The binder, an antibody Fv, covers a surface of the target made up of a helix face, neighboring strands and the N-terminal segment. The target is PTS galactitol transporter subunit IIB from Chloroflexota, or possibly one domain of it. All structures and binding outcomes here are predictions, with no experimental measurements behind them.

Target sequence: MYKVKIIVVCGSGVAMAMHAAFKLREALEKEKLYVHIDGTGNNELASRIGSYDMVVSNAQVTVKTDKPVFSAIPLITGVGEKELLAQIVAKVKEIQEAKNGAK

Starting design: VH: EVQLVESGGGLVKPGGSLKLSCAASGFTFSRFEMSWVRQSPEKRLEWVATIAGTTGNAYYPDSVKGRFTISRDNAKNTLYLQMSSLRSDDTAIYYCTRELDFFPGDEYWGQGTILTVSS VL: DIVVTQSPKFMSTSAGDRVSITCKARQDLNDEMNWYQQKPGQSPKLLIYRASNRATGVPDRFTGSGSGTDFTLTISSVQSEDVADYFCQQDDWAPVTFGAGTKLELK

Here is the predicted structure of the unmutated complex.
Amino acid sequence: MYKVKIIVVCGSGVAMAMHAAFKLREALEKEKLYVHIDGTGNNELASRIGSYDMVVSNAQVTVKTDKPVFSAIPLITGVGEKELLAQIVAKVKEIQEAKNGAK
Amino acid sequence: EVQLVESGGGLVKPGGSLKLSCAASGFTFSRFEMSWVRQSPEKRLEWVATIAGTTGNAYYPDSVKGRFTISRDNAKNTLYLQMSSLRSDDTAIYYCTRELDFFPGDEYWGQGTILTVSS
Amino acid sequence: DIVVTQSPKFMSTSAGDRVSITCKARQDLNDEMNWYQQKPGQSPKLLIYRASNRATGVPDRFTGSGSGTDFTLTISSVQSEDVADYFCQQDDWAPVTFGAGTKLELK
Repeated sequence: MYKVKIIVVCGSGVAMAMHAAFKLREALEKEKLYVHIDGTGNNELASRIGSYDMVVSNAQVTVKTDKPVFSAIPLITGVGEKELLAQIVAKVKEIQEAKNGAK
Repeated sequence: EVQLVESGGGLVKPGGSLKLSCAASGFTFSRFEMSWVRQSPEKRLEWVATIAGTTGNAYYPDSVKGRFTISRDNAKNTLYLQMSSLRSDDTAIYYCTRELDFFPGDEYWGQGTILTVSS
Repeated sequence: DIVVTQSPKFMSTSAGDRVSITCKARQDLNDEMNWYQQKPGQSPKLLIYRASNRATGVPDRFTGSGSGTDFTLTISSVQSEDVADYFCQQDDWAPVTFGAGTKLELK
């Protein structure tokens, strides 16, 4: 079973990015989705993004990419959190299914 | 100062049962996935169980599925492995591990506890 | 399960030598290869994560490289404290699986 790789981009708030990552992990675990979640700074994203399937960021992502990018802000504020998590869960399922099928 | 201390290993006959414990300290236990990894006398490493932090979802390879049960008590900061229907090829050192933080660079292993399954 | 083939099984070398240990898989693991060191009488300790990143406190002489199917751990100048078993571990597919190990000794 493929482990979907998520990178969480920290702007200026490492503690807030960690909180967003914990909320993300809890929601994905409830759906029994097997994932790997790492954190990074915005400066490092360009060099690291190739190893990941998805970006979740509390800062503006300026790196050009065809990979899914989601705002972490709803996970931090709670406003629109359920809708965001539903979108992320759906995307993770899509990626995992595509990867497992291509095997 | 993360510490993981395993206990409960011993000598068991085939078909027997044993429960391992891992006492955890120095971190917020409930936030972390915890795992058991074993090492055979031939030094082969094998993952045997993982348990999620708050959901308690448990995962096993086919080699132990149905015989081993991982559990945790977040109030006591303790991880458990209940083993049953033990076989000689379950003989190993059993390590308690804390999975990597989402900012990787740190992973922690206990000292291990020895299970011997022999007639 | 993903099989990871580690070689060599045994290596005897002199202090100051450069040595390399390899792990190969039949399928693309991206960069999801980790390396562990286990000194005699100790539990395994993470050296390298995601192919090339040194864990905290790991000396510069340890270098991880590779991606996809072929991964290498290199020790640029072996020290006496590097006598250990070394294991690779893939973490791209569940279940996580380990190489069979390499025992490094000094002459």

Binder residues carry H: for the heavy chain or L: for the light chain, and are numbered sequentially along each chain rather than by an antibody scheme. Residues without a prefix, such as E29 or H36, belong to the target. Each candidate is made from, and compared with, the parent, meaning the best design so far.

Q: Does predicted binding rise after H:A52S/H:P104E?

A: No, it stays about flat. In CDR-H2, the serine turns alanine's glancing contact with E29, on the target helix, into a hydrogen bond. In CDR-H3, the proline only grazes D38, and the glutamate finds no lasting partner. The pair brings no net benefit despite the new bond, and the starting design remains the parent.

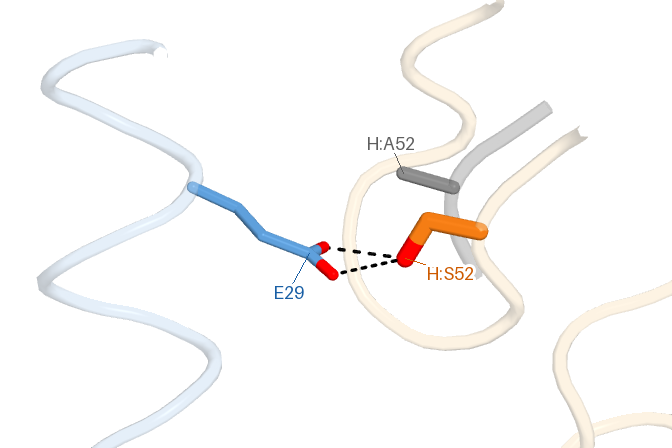
H:A52S beside target E29, with the old side chain in gray, the new one in orange and target residues in blue. Each close-up shows one of several predicted models, with close polar atoms joined by dashes; the description keeps to bonds found in a majority of the models.

Q: The H:A52L/L:V96T candidate and the parent are predicted to bind about equally. True or false?

A: False; the candidate is predicted to bind better. Leucine reaches farther than alanine and rests against E29, whose side chain offers a hydrocarbon stretch below its charged tip. Backbone hydrogen bonds also appear from H:T55 to E29 and from L:D91 to H36. Position L:96, in CDR-L3, stays clear of the target with either residue. Fuller packing at H:52 is a plausible cause, but the mutations are not tested separately. Both enter the new parent.

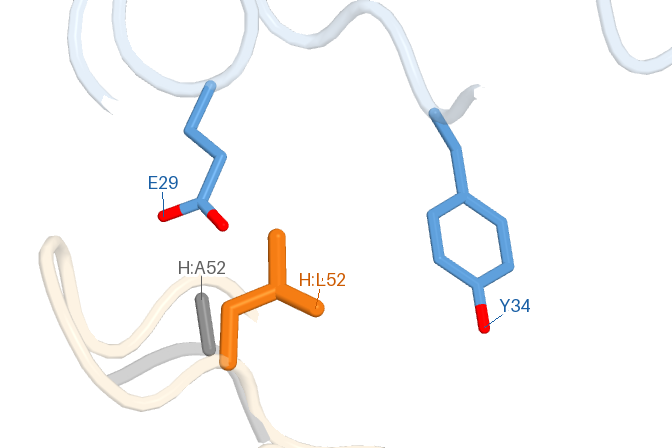
H:A52L with target E29 and Y34.

Q: What consequence does H:E33Y have for predicted binding?

A: It becomes stronger. This CDR-H1 glutamate only brushes R25 and Y34 in the parent, and in the starting design it sits near the like charge of E29. Tyrosine lies against all three. New hydrogen bonds join the H:R31 backbone to R25 and H:Y59 to the K32 backbone, while H:F102 shifts toward F22. A broad, neutral ring probably fills this spot better than a short acid, and it adds no negative charge near E29. The mutation is carried forward.

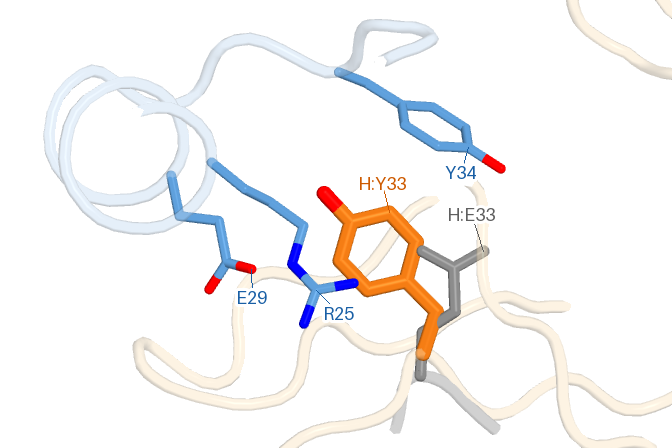
H:E33Y among target R25, E29 and Y34.

Q: Is binding predicted to rise after H:F103W?

A: No, it holds roughly level. The CDR-H3 phenylalanine touches V14, M18 and G39. Tryptophan keeps these neighbors, adds A17 and T40, and hydrogen-bonds to the G39 backbone. The site seems to have room for a larger ring without rewarding it, so the parent is retained.

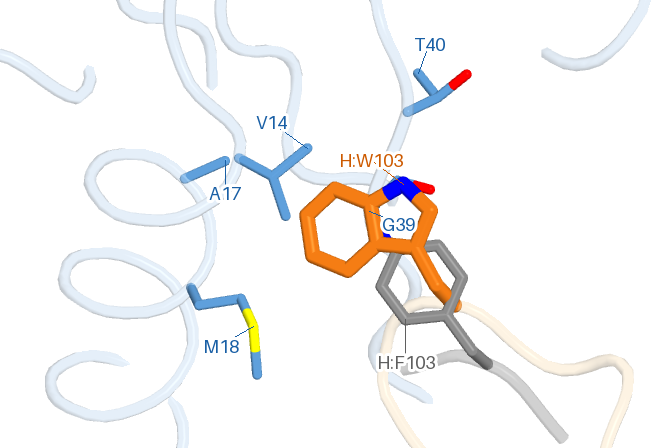
H:F103W with target V14, A17, M18, G39 and T40.

Q: H:Y59E/H:F102Y leaves predicted binding about equal to the parent's. True or false?

A: False; this candidate is predicted to bind worse. In CDR-H2, glutamate stays against Y34 and hydrogen-bonds to it, but gives up tyrosine's bond to the K32 backbone. In CDR-H3, H:F102 nestles among A21, F22, R25 and I37, whereas tyrosine leaves them for D38, perhaps because its hydroxyl fits poorly there. The bond from H:R31 to R25 also goes. Either mutation could be responsible, and neither is kept.

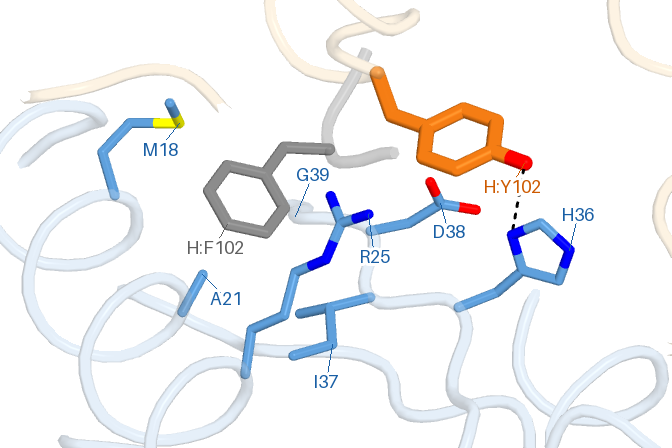
H:F102Y with target residues including A21, R25, I37 and D38.

Q: What does H:Y59A do to predicted binding?

A: It weakens it. Alanine still touches Y34 but cannot hydrogen-bond to the K32 backbone. The change spreads: H:Y33 loses contact with Y34, and H:T54 and H:T55 lose hydrogen bonds to E29, although H:N57 now touches K32. The tyrosine probably helps seat this part of the binder, which would also fit the weaker candidate carrying glutamate here. H:Y59 stays.

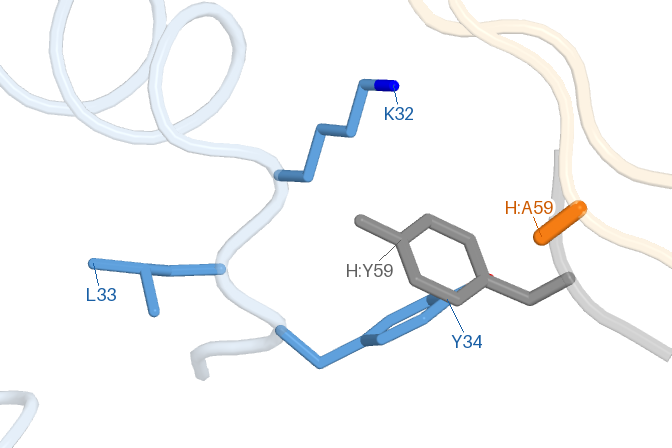
H:Y59A beside target K32, L33 and Y34.

Q: Does H:F102L raise predicted binding?

A: No, it stays much the same. Leucine keeps phenylalanine's contacts with F22, R25 and I37, loses A21, and forms a hydrogen bond between its backbone and that of G39. An aromatic ring appears unnecessary here. The parent is unchanged.

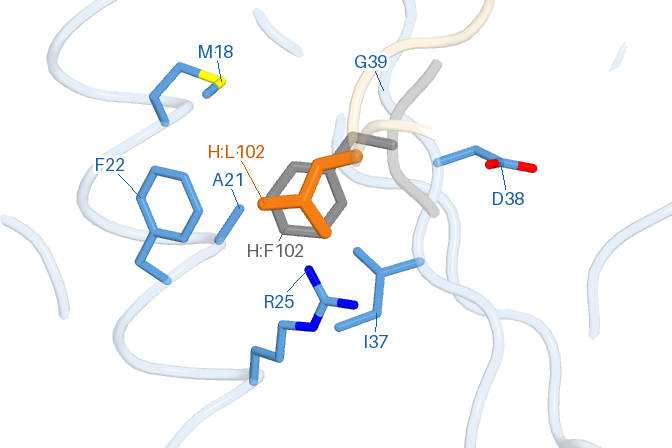
H:F102L with target residues including F22, R25, I37 and G39.

Q: The H:D101S/H:F102L candidate is expected to bind about as well as the parent. True or false?

A: False; it is expected to bind worse. Leucine sits against A21, F22, I37 and D38, though no longer R25. The neighboring aspartate only skims D38, and serine has no persistent contact. Since H:F102L alone is neutral, the loss points to H:D101S, by itself or in combination. The contacts do not explain it well; the aspartate may help shape CDR-H3. The candidate is dropped.

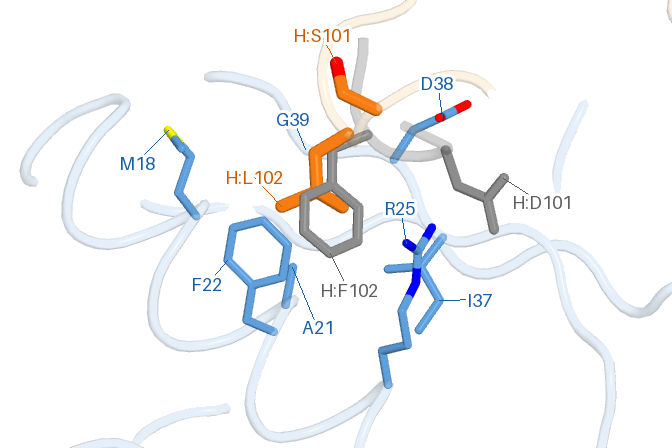
H:F102L and H:D101S with target residues including A21, F22, I37 and D38.

Q: What is the predicted consequence of H:Y33I/L:D91L?

A: Binding is predicted to become much weaker. Isoleucine reaches only R25, giving up tyrosine's contacts with E29 and Y34, and the H:R31 bond to R25 disappears. In CDR-L3, leucine cannot form aspartate's salt bridge and hardly meets K3. Both losses are plausible causes, but their shares cannot be separated. The parent stands.

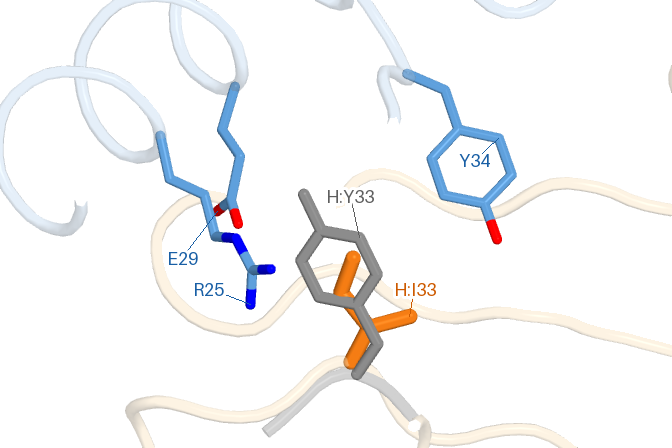
H:Y33I with target R25, E29 and Y34.

Q: Does predicted binding increase with H:F102I?

A: No, it is essentially flat. Isoleucine preserves phenylalanine's contacts with A21, F22, R25 and I37, and adds D38 and a backbone hydrogen bond to G39. The groove between helix and strand seems to accept different side-chain shapes. With no advantage, the mutation is not adopted.

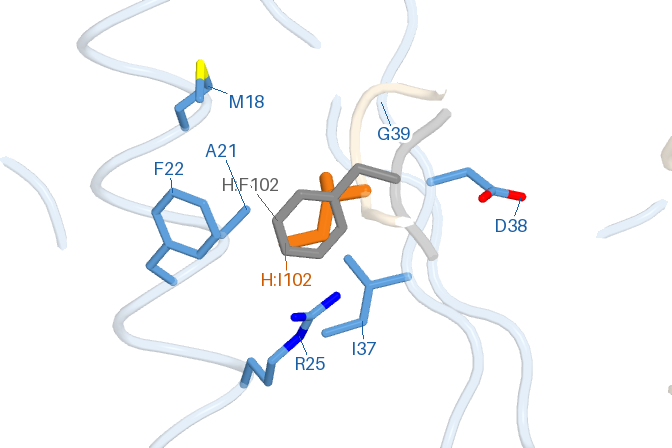
H:F102I with target residues including A21, F22, R25, I37 and G39.

Q: The H:L52T candidate and the parent bind about equally in the prediction. True or false?

A: True, about equally. Threonine leans on E29 as leucine does, so leucine itself does not seem essential. H:T54 and H:T55 lose hydrogen bonds to E29, and H:Y59 loses its bond to K32, without evident cost. The value of H:Y59 may therefore lie more in its ring than in that bond. The parent keeps leucine.

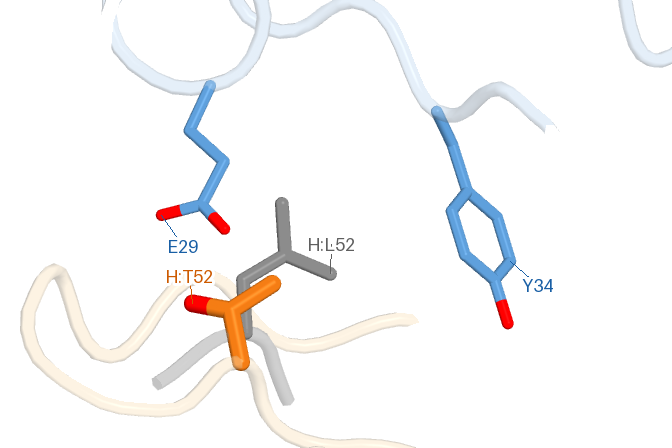
H:L52T beside target E29 and Y34.

Q: How does L:D92Y affect predicted binding?

A: It becomes weaker. This CDR-L3 aspartate touches Y2, pairs its backbone with that of K3, and forms a salt bridge with K5. Tyrosine keeps only the Y2 contact, and L:W93 loses touch with N100. The bulky ring may pull the loop out of alignment with the target's N-terminal segment. The mutation is discarded.

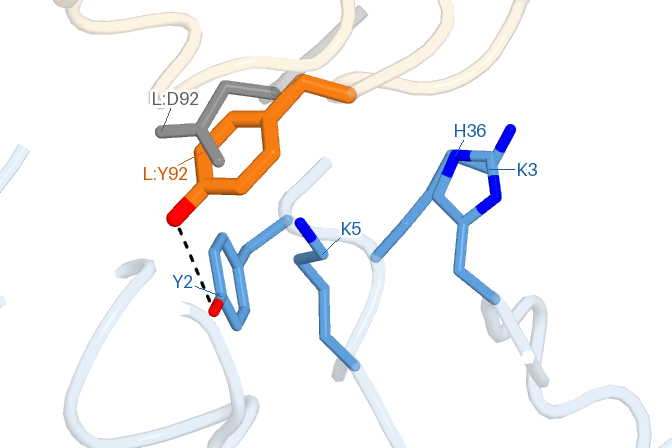
L:D92Y with target Y2, K3, K5 and H36.

Q: Does modelled binding rise after H:L100I?

A: No, it stays about level. Neither leucine nor isoleucine at this CDR-H3 position holds a contact with the target, so a similar nonpolar side chain would be expected to matter little. A new backbone hydrogen bond from H:G53 to E29 brings no evident gain, and the parent remains.

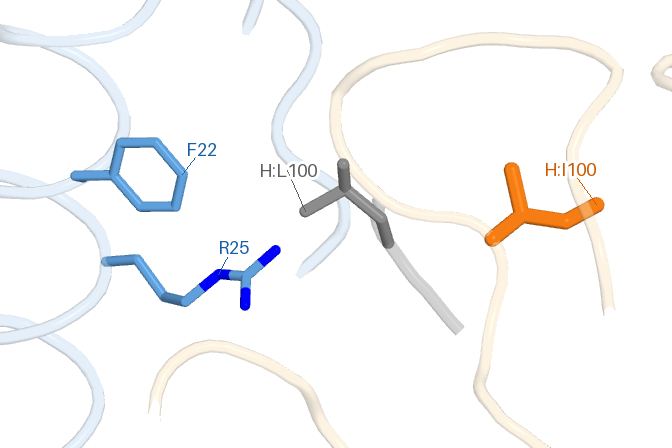
H:L100I with target F22 and R25.

Q: L:D92L gives about the same predicted binding as the parent. True or false?

A: False; the candidate is predicted to bind far better. Leucine gives up the salt bridge but lies against both Y2 and K5 and, unlike tyrosine, preserves the backbone hydrogen bond with K3. In CDR-L1, L:N30 gains contact with K5 and a hydrogen bond to the S51 backbone, while L:D31 loses its bond to S51. The likely lesson is that this position favors nonpolar packing along the lysine's hydrocarbon chain, provided the backbone pairing survives. This candidate becomes the parent.

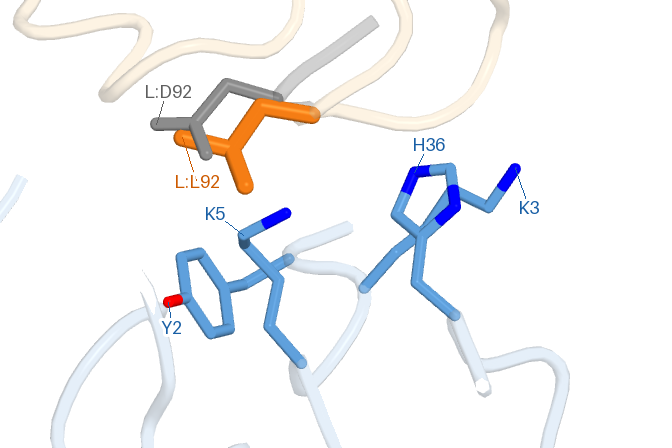
L:D92L with target Y2, K3, K5 and H36.

Q: What consequence does H:F102T have for computed binding?

A: Almost none. In the current parent, phenylalanine contacts M18, A21, F22, R25 and I37, and its backbone bonds to G39. Threonine replaces all this with hydrogen bonds to R25 and the I37 backbone. Polar contacts can apparently stand in for packing in this groove. The parent keeps phenylalanine.

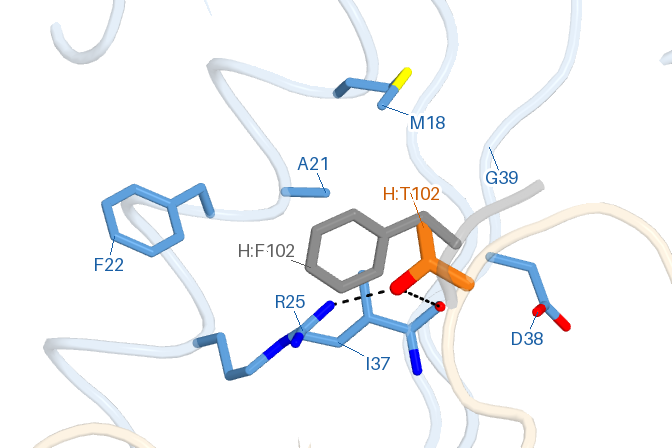
H:F102T with target residues including M18, F22, R25 and I37.

Q: Is predicted binding higher after H:N57H?

A: No, it is about the same. The CDR-H2 asparagine hydrogen-bonds to the E29 backbone, whereas histidine rests against K32. H:T55 loses a hydrogen bond to E29 and H:G53 gains one. These exchanges appear to balance, and the mutation is not carried forward.

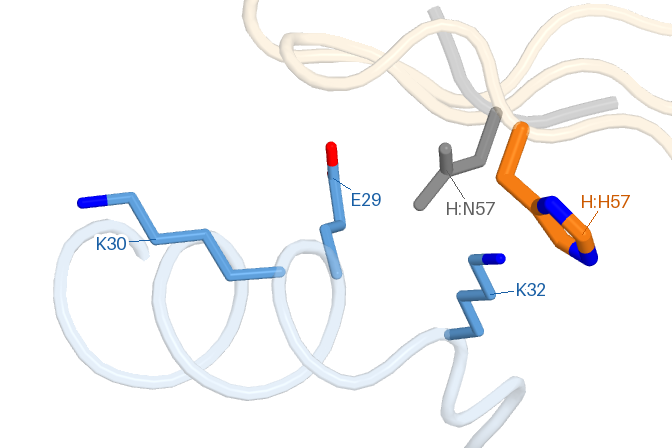
H:N57H with target E29, K30 and K32.

The best design overall carries H:E33Y/H:A52L/L:D92L/L:V96T. It is predicted to bind far better than the starting design, and its interface is modelled with confidence.

Final design: VH: EVQLVESGGGLVKPGGSLKLSCAASGFTFSRFYMSWVRQSPEKRLEWVATILGTTGNAYYPDSVKGRFTISRDNAKNTLYLQMSSLRSDDTAIYYCTRELDFFPGDEYWGQGTILTVSS VL: DIVVTQSPKFMSTSAGDRVSITCKARQDLNDEMNWYQQKPGQSPKLLIYRASNRATGVPDRFTGSGSGTDFTLTISSVQSEDVADYFCQQDLWAPTTFGAGTKLELK

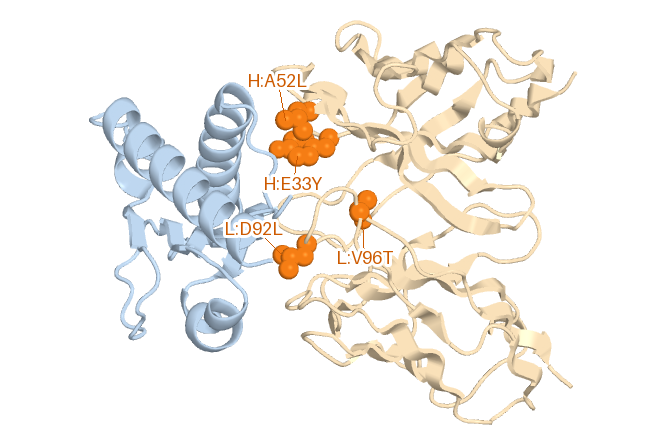
The whole final complex, with the target in pale blue, the binder in pale orange and the side chains that differ from the start as orange spheres.

Around target R25, E29 and Y34, the predictions favor broad, uncharged side chains. Tyrosine is preferred to glutamate at H:33 and to alanine at H:59. Leucine or threonine serves at H:52, with H:T54 and H:T55 offering hydrogen bonds to E29.

Along the target's N-terminal segment, the predictions favor leucine at L:92, lying against Y2 and K5 with its backbone paired to K3. Acidic partners for the lysines come from neighboring positions: in the final model, L:D91 meets K3, while L:D31 and L:E32 meet K5. L:W93 and L:A94 cover the N-terminus, and L:R50 pairs with D38 on the adjacent strand, though these are never varied.

The groove between helix and strand is more permissive. Phenylalanine, leucine, isoleucine and threonine give similar predicted binding at H:102, as do phenylalanine and tryptophan at H:103.

The predictions argue against tyrosine at L:92, stripping the ring from H:59, and probably replacing H:D101 with serine. They also disfavor the pairs H:Y59E/H:F102Y and, most strongly, H:Y33I/L:D91L. An extra hydrogen bond or a larger contact area is not enough by itself to promise stronger predicted binding.